# Fitting a helical minibinder to a Gemmata N-acetyltransferase

The binder covers a surface made mostly of loops on its target, an N-acetyltransferase from Gemmata. Tryptophan, leucine and proline side chains lie there among polar groups, and the 67-residue minibinder sets two helices across them. All structures and outcomes here are computed predictions, with no experiment behind them.

Target sequence: MSAAPSLPRPFNPPPRLRDTRLPPPGEVPAVLTRGEPETHAYFSEIERLWSSDRAQLETDLRAHGESLESTHWQRLNQVKYPPHWHTCVLVECYGTLQGMMAVENLLRPARLTPAAWVLYVDYIELAPWNYCVPQNRALPLVRDARFKGVGVTLLGEAVRMSVGTTAGGRVGLHALPQADEFYARCGMTRVGPDPLYHDLVYWEYADGAAAACLTALGLSA

Starting binder: GMTVEEVKELMKLMMKLAKKFQKFVERLYKSGEISEELAPKLMEELHSVMKEFYKEMEELLEELEEE

The predicted pose of the binder on its target:
């Protein structure tokens, strides 16, 4: 039986988030914590703590013709993951959880590079206060995200974890429609809708693009 | 029968085995012994089999914990 999935190298420098209540640059250090769901009732507690803020966020987004599809996230959080299926990563700042992701411990075949593998991100969620309202960047902002950089920090950590495997820095995921622009900005390649995932769009880092992404985001590779 | 601890150890072992199978598929794919179409299908089957195994093990754990 293998130990817990290989721990990522410590960031150098540590990842930082942007606190939008501070004048620019407004950077605060983030703390990353890793674990497997079996060893913690933590994710059920997180779901409980976020539920009210999620409901409010959904209401606010629907007032602008948007939806967070929070039902999918609630179901993923409530599904019992078998031991060792995922490594989960939490991002905290000011002692408070700001986002999380679940990464599969088995690699998947890459779609962009023959004979290669990707580390697959099964789930990413930000704390409800870290979403802008509306999400459509072409519209005037009604409420800014409280902390920015959470999604980028999580995606960067997935890349660092992938570097520690035969996936070599490659990462793949299926995106909810409202997240497409985010993954494009992070330098991922849009592969296209996947019928096996209810036509969610599959995104993947091509060779070399992940390293460039980390450098552009100020993270050590 | 098995104890809760023994079931959990079996689940850890099965994930270790699944990772070894993935490395086997990787070797065959890189050597050209299996096609670009077959390798993903083998990994999809591995994921499906492992999910079903874990579902069965979770049911067993629930039975054992009910006493």
């Amino acid at each position: 039986m293998s130990a817990a999935p290989s721990l990522p190298r410590p960031f150098n420098p540590p990842p930082r988030l942007r606190d939008t209540r501070l004048p620019p640059p407004g950077e605060v250090p983030a703390v990353l914590t890793r674990g497997e769901p079996e060893t913690h009732a933590y994710f059920s507690e997180i779901e409980r703590l976020w539920s009210s803020d999620r409901a409010q966020l959904e209401t606010d987004l629907r007032a602008h013709g948007e939806s967070l599809e929070s039902t999918h996230w609630q179901r993923l959080n409530q599904v019992k993951y078998p031991p060792h299926w995922h490594t989960c990563v939490l991002v905290e700042c000011y002692g408070t959880l700001q986002g999380m992701m679940a990464v599969e411990n088995l690699l998947r075949p890459a779609r962009l590079t023959p004979a290669a593998w990707v580390l697959y991100v099964d789930y990413i969620e930000l704390a409800p206060w870290n979403y802008c309202v509306p999400q459509n960047r072409a519209l005037p902002l009604v409420r800014d995200a409280r902390f920015k950089g959470v999604g980028v920090t999580l995606l960067g950590e997935a890349v660092r974890m992938s570097v520690g495997t035969t996936a070599g820095g490659r990462v793949g995921l299926h995106a909810l429609p409202q997240a497409d622009e985010f993954y494009a900005r992070c330098g991922m390649t849009r592969v296209g809708p996947d019928p096996l995932y209810h036509d969610l769009v599959y995104w993947e880092y091509a060779d070399g693009a992940a390293a460039a992404c980390l450098t552009a985001l100020g993270l050590s590779a | 029968g098995m104890t809760v601890e023994e079931v959990k150890e079996l689940m850890k072992l099965m994930m270790k085995l699944a990772k070894k199978f993935q490395k086997f598929v990787e070797r065959l794919y890189k050597s050209g012994e299996i096609s670009e179409e077959l390798a993903p299908k083998l990994m999809e089957e591995l994921h499906s089999v492992m999910k079903e195994f874990y579902k069965e093990m979770e049911e067993l754990l629930e039975e054992l914990e009910e006493e």

The target's Pro82, Pro83, His84 and Trp85 form one end of the site, Asn105 through Pro109 cross the middle, and Pro114, Ala115 and Trp117 form the other end, with Thr166 nearby. Each round mutates the running best, which is initially the starting binder.

## Round 1: p.Ala39Ile

Binder Ala39, on helix 2, makes no steady contact with the target. It seems that p.Ala39Ile, when placed in the running best, is favorable to predicted binding, and it is carried forward.

Ile39 rests against target Ala115 and Trp117. Binder Met43 also gains target Leu106, while binder Tyr29 loses its hydrogen bond to the Ala115 backbone. The larger hydrocarbon side chain probably covers nonpolar surface that alanine cannot reach.

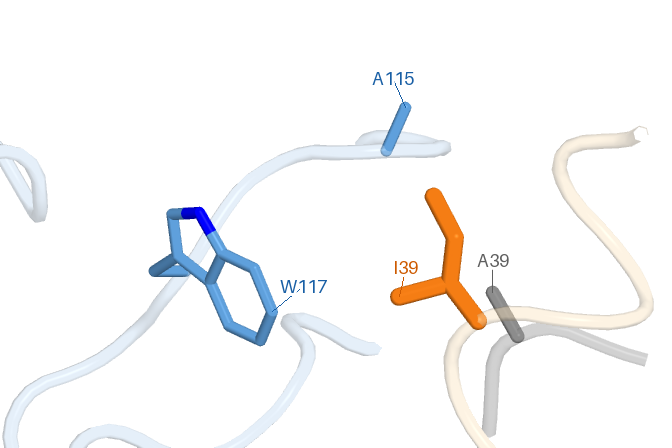
The p.Ala39Ile site beside target Ala115 and Trp117, with the old side chain gray, the new one orange and target residues blue. Each close-up shows one of several predicted models, with close polar atoms joined by dashes; the text goes by what most predictions agree on, which may be fewer bonds.

## Round 2: p.Gln22Gly

Binder Gln22, on helix 1, touches target Leu106, Leu107 and Trp117 and hydrogen-bonds to the Leu107 backbone. For the binder carrying p.Gln22Gly, predicted association with the target is strongly disfavored relative to the running best.

No reliable bound arrangement emerges. Glycine removes the side chain that bridges these residues and tends to loosen helices, and either effect could contribute.

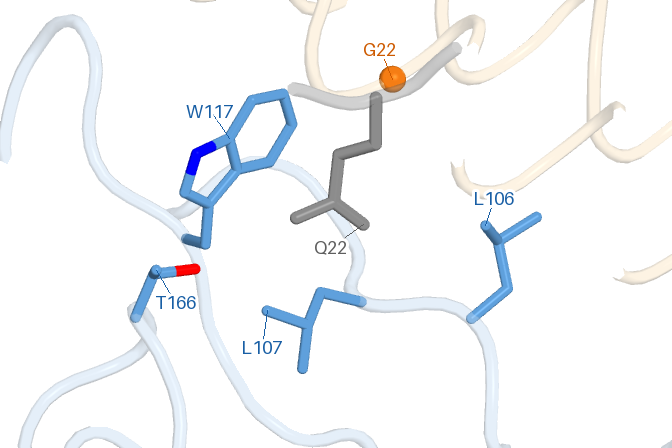
The p.Gln22Gly site with target Leu106, Leu107, Trp117 and Thr166.

## Round 3: p.Glu36Arg

Binder Glu36, on helix 2, lies against target Pro114. The prediction for p.Glu36Arg on the target: probable impairment.

Arg36 finds no steady partner. Among other shifts, binder Met43 loses target Leu106, and binder His47 trades target Trp85 for a hydrogen bond to the Leu107 backbone. A long, positive side chain may fit this edge poorly, though the scattered changes leave the cause uncertain.

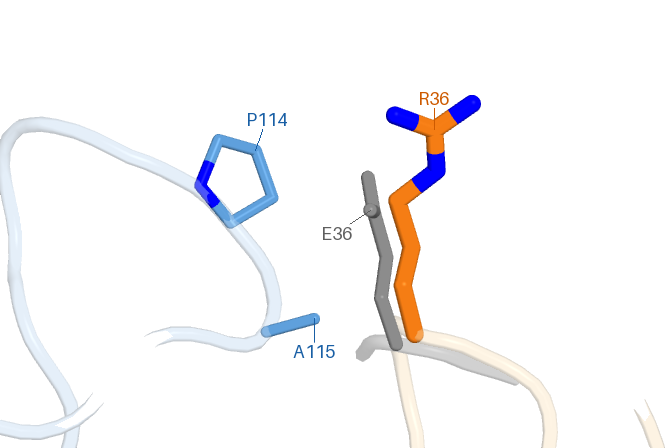
The p.Glu36Arg site with target Pro114 and Ala115.

## Round 4: p.Lys19Arg

Binder Lys19, on helix 1, contacts target Asn105. It seems that p.Lys19Arg is inconsequential for predicted binding, so lysine stays.

Arg19 hydrogen-bonds to the Asn105 backbone. Such a bond may bring little net gain, since both partners must give up bonds to water to form it.

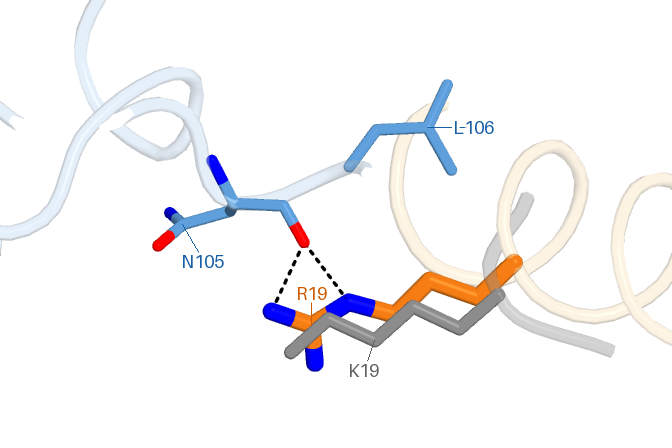
The p.Lys19Arg site with target Asn105 and Leu106.

## Round 5: p.Gln22Arg

Binder Gln22 still spans target Leu106, Leu107 and Trp117, bonding to the Leu107 backbone. For the binder carrying p.Gln22Arg, modelled association is strongly favored over the running best, and the mutation is kept alongside Ile39.

Arg22 retains all three packing partners and hydrogen-bonds to target Thr166 instead. Binder Ile39 gains target Pro109, while binder Glu26 loses a hydrogen bond to Trp117. Arginine plausibly suits this spot because its long stem and flat tip can cover nonpolar surface while reaching a polar partner.

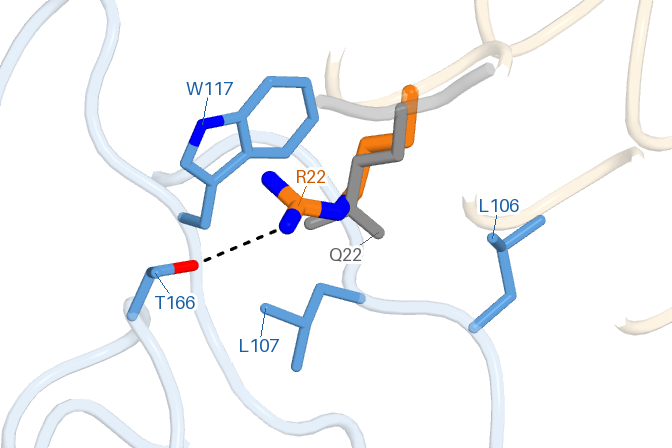
The p.Gln22Arg site with target Leu106, Leu107, Trp117 and Thr166.

## Round 6: p.Arg22Ile

Binder Arg22 now lies across target Leu106, Leu107 and Trp117 and bonds to Thr166. The prediction for p.Arg22Ile on the target: probable severe impairment.

The binder cannot be placed with confidence, so there are no new contacts to read. Isoleucine is short and branches near the backbone, which probably prevents it from spanning the same surface.

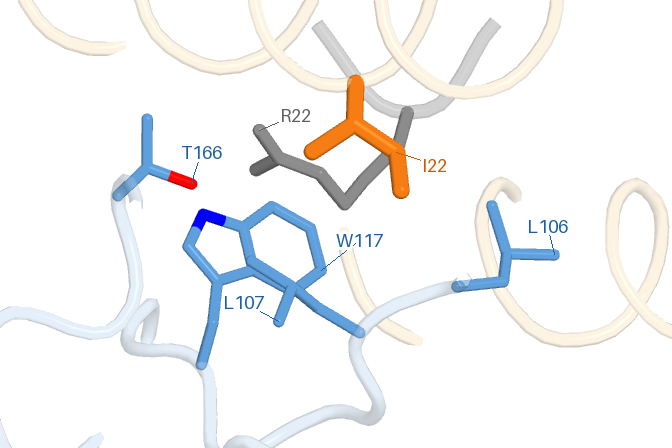
The p.Arg22Ile site with target Leu106, Leu107, Trp117 and Thr166.

## Round 7: p.Ile39Val

Binder Ile39 nestles against target Pro109, Ala115 and Trp117. It seems that p.Ile39Val, when placed in the running best, is highly unfavorable to predicted binding.

Val39 only grazes Trp117, and gains elsewhere, including a restored bond from binder Glu26 to that tryptophan, do not compensate. Valine is just one carbon smaller than isoleucine. Taken with alanine, it suggests that a hydrophobic residue here needs enough length to bridge the gap.

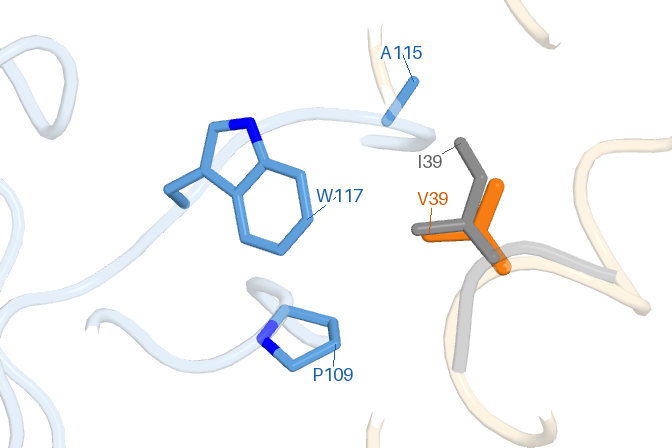
The p.Ile39Val site with target Pro109, Ala115 and Trp117.

## Round 8: p.Arg22Met

Binder Arg22 combines packing against target Leu106, Leu107 and Trp117 with a bond to Thr166. With p.Arg22Met, computed association is strongly disfavored relative to the running best.

Met22 keeps Leu107 and Trp117 but loses Leu106 and the hydrogen bond, and binder Ile39 slips off target Pro109. A flexible nonpolar chain apparently replaces only part of what arginine offers.

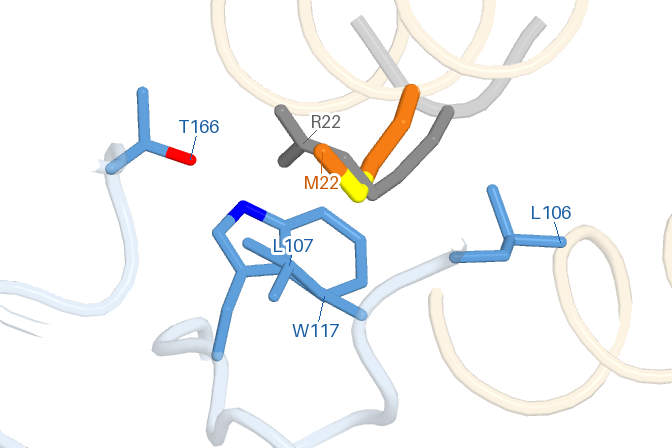
The p.Arg22Met site with target Leu106, Leu107, Trp117 and Thr166.

## Round 9: p.Glu26Leu

Binder Glu26, on helix 1, leans against target Trp117. The prediction for p.Glu26Leu on the target: probable impairment, and a large one.

The modelled complex is too uncertain for contacts to explain the result. Glutamate hydrogen-bonds to Trp117 in several related designs, which leucine cannot do, so a polar group may matter here. That bond is absent from the running best, however, making this a tentative reading.

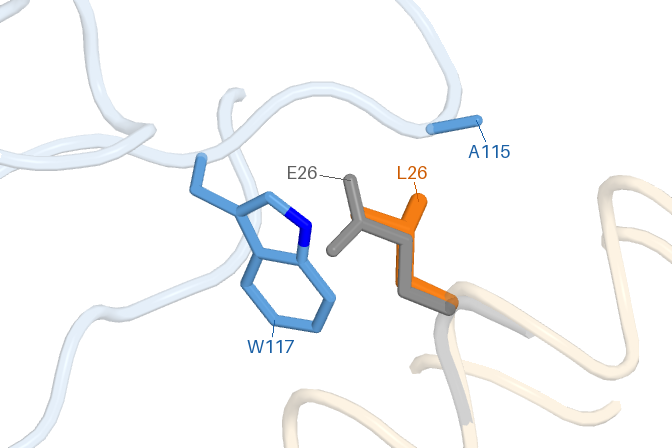
The p.Glu26Leu variant laid onto the earlier design's pose, with target Ala115 and Trp117.

## Round 10: p.Met43Gln

Binder Met43, on helix 2, sits among target Leu106, Pro109 and Trp117. It seems that p.Met43Gln is very unfavorable to predicted binding.

This variant has no dependable placement on the target. Glutamine is close to methionine in length, so polarity is the likelier problem: burying an amide among largely nonpolar groups costs it the hydrogen bonds it makes with water.

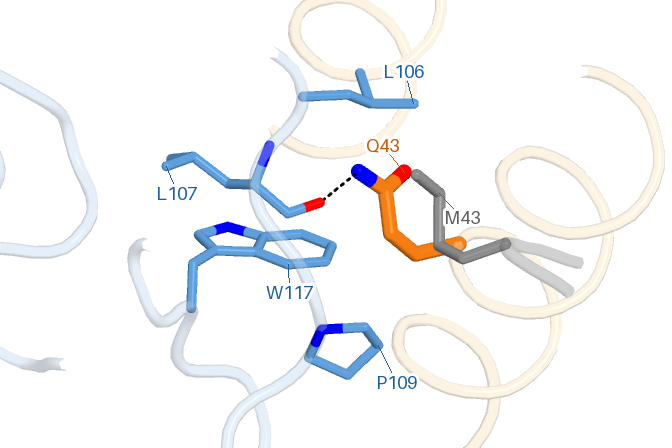
The p.Met43Gln site with target Leu106, Leu107, Pro109 and Trp117.

## Round 11: p.Glu36Asn

Binder Glu36 touches only Pro114 on the target. For the binder carrying p.Glu36Asn, predicted association is on par with the running best, and glutamate remains.

Asn36 keeps Pro114 and adds target Ala115, including a hydrogen bond to its backbone. The negative charge thus appears dispensable. Both tolerated residues touch Pro114, whereas arginine does not.

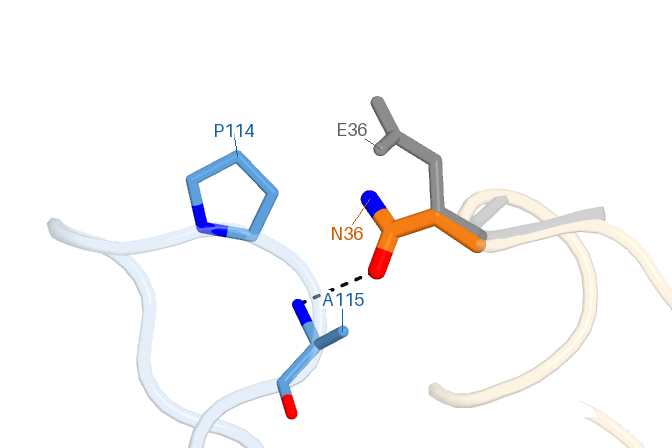
The p.Glu36Asn site with target Pro114 and Ala115.

## Round 12: p.Arg22Lys

Binder Arg22 reaches over target Leu106, Leu107 and Trp117 to bond with Thr166. The prediction for p.Arg22Lys on the target: probable major impairment.

Lys22 preserves the charge, the Thr166 bond and two packing partners, but loses Leu106. Binder Ile39 loses target Pro109, while binder Glu26 regains its bond to Trp117. Charge and hydrogen bonding therefore seem insufficient, and arginine's reach and broad guanidinium group probably matter for the fit.

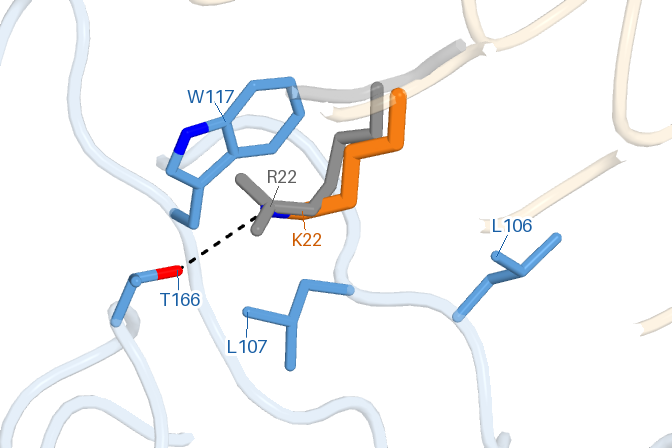
The p.Arg22Lys site with target Leu106, Leu107, Trp117 and Thr166.

## Round 13: p.Lys8His

Binder Lys8, early in helix 1, only brushes target His84. It seems that p.Lys8His, when placed in the running best, is favorable to predicted binding, and it joins Ile39 and Arg22.

His8 rests on target Pro83 and hydrogen-bonds to His84. Binder Met11 gains His84, binder Met15 gains target Leu106, and binder Glu26 bonds to target Trp117. The compact polar ring may help seat this end of the helix.

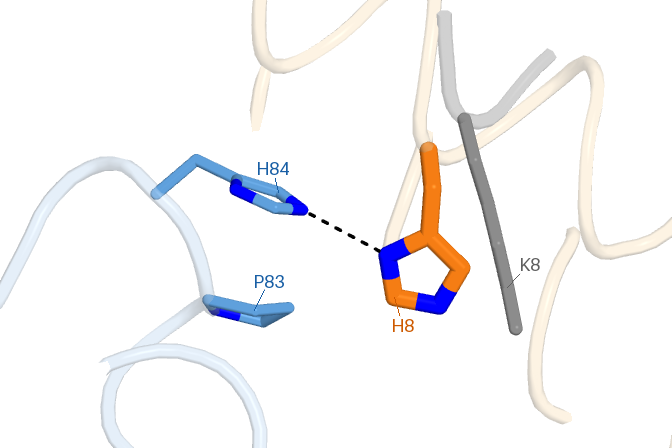
The p.Lys8His site with target Pro83 and His84.

## Round 14: p.Tyr54Phe

Binder Tyr54, on helix 2, meets target Pro82 and Trp85. With p.Tyr54Phe, modelled association is about level with the running best, so tyrosine stays.

Phe54 keeps both contacts, suggesting that the ring matters more than the hydroxyl. Elsewhere, binder Glu58 gains target Lys80, binder Met15 loses target Leu106, and binder Arg22 loses its bond to target Thr166, with no evident net cost.

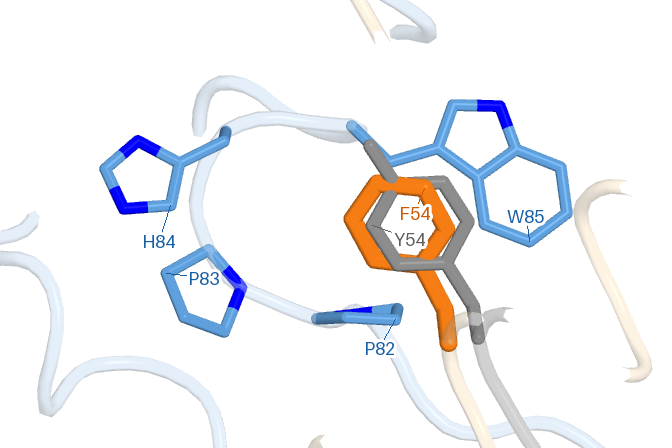
The p.Tyr54Phe site with target Pro82, Pro83, His84 and Trp85.

## Round 15: p.Arg22Gln

Binder Arg22 contacts target Leu106, Leu107, Trp117 and Thr166, and this mutation restores the starting residue. The prediction for p.Arg22Gln on the target: probable steep impairment.

Gln22 now touches only Leu107 and Trp117, without a hydrogen bond, and binder Met15 loses Leu106. His8 apparently cannot make up for the shorter side chain, and the preference seen in round 5 holds.

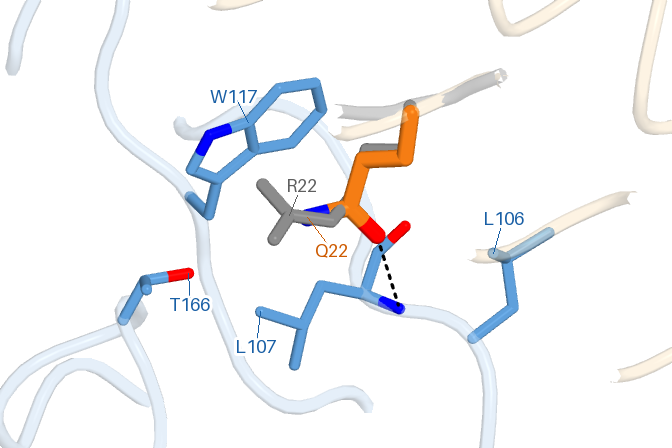
The p.Arg22Gln site with target Leu106, Leu107, Trp117 and Thr166.

## Round 16: p.Met50Trp

Binder Met50, on helix 2, bridges target Trp85 and Leu106. It seems that p.Met50Trp is unfavorable to predicted binding.

Trp50 keeps Trp85, but both it and binder Met15 lose Leu106, although binder Glu58 gains target Lys80. A bulky, rigid ring probably follows this surface less closely than flexible methionine does.

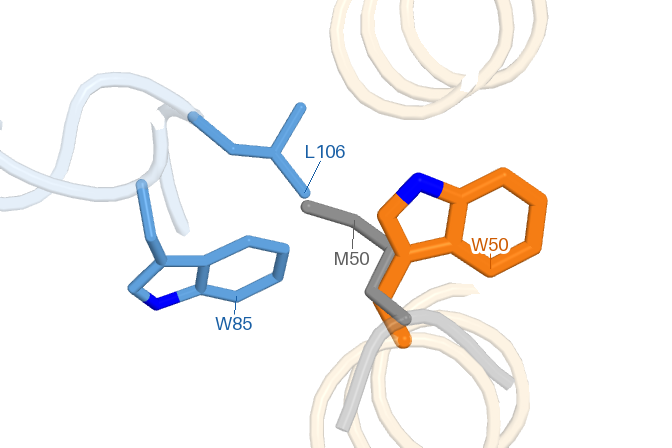
The p.Met50Trp site with target Trp85 and Leu106.

## Round 17: p.Lys19Gln

Binder Lys19 still rests against target Asn105. For the binder carrying p.Lys19Gln, predicted association is on par with the running best, and the mutation is not kept.

Gln19 bonds to the Asn105 backbone and touches target Leu106, while binder Met15 loses Leu106 and binder Arg22 loses its bond to target Thr166. These changes may offset one another, or, as round 4 also suggests, this position may simply tolerate several long polar residues.

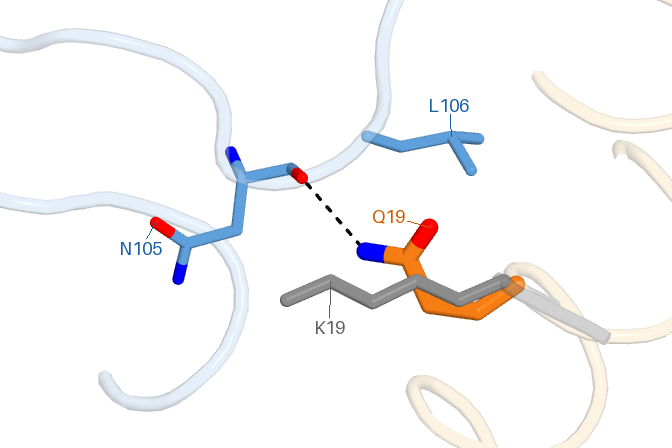
The p.Lys19Gln site with target Asn105 and Leu106.

## The resulting design

The best design overall carries p.Lys8His+p.Gln22Arg+p.Ala39Ile. It is predicted to bind far better than the starting binder, and its interface is modelled with confidence.

Final binder: GMTVEEVHELMKLMMKLAKKFRKFVERLYKSGEISEELIPKLMEELHSVMKEFYKEMEELLEELEEE

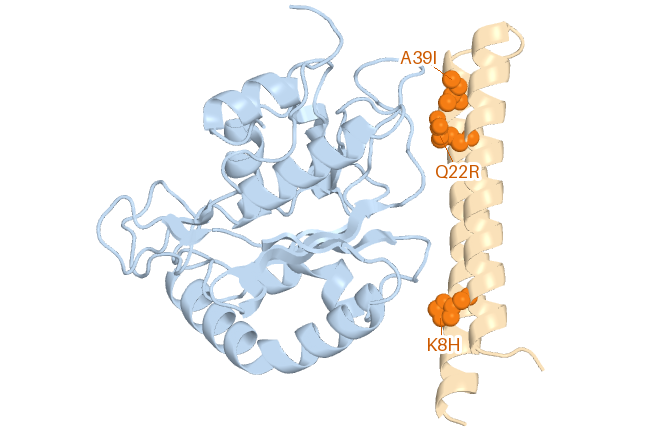
The whole final complex, with the target pale blue, the binder pale orange and side chains that differ from the start as orange spheres.

## What this target wants from a binder

The predictions favor close packing around target Leu106, Pro109 and Trp117. On the binder, that means the reach of isoleucine at position 39, nonpolar methionine at 43, and arginine at 22, with glutamate nearby at 26. Arginine's overall fit seems to count for more than its bond to target Thr166, since lysine makes that bond and fares poorly, while other variants lose it at no apparent cost.

Around target Pro82 through Trp85, the predictions favor histidine at binder position 8, flexible methionine at 50, and either tyrosine or phenylalanine at 54. Binder Met11, Met15 and His47 also line the interface, but their preferences are untested. Binder positions 19 and 36 accept some polar alternatives, although added backbone hydrogen bonds there bring no predicted gain.

The models argue against glycine, isoleucine, methionine, lysine or glutamine at binder position 22, and against a shorter side chain at 39. They also disfavor leucine at 26, arginine at 36, glutamine at 43 and tryptophan at 50.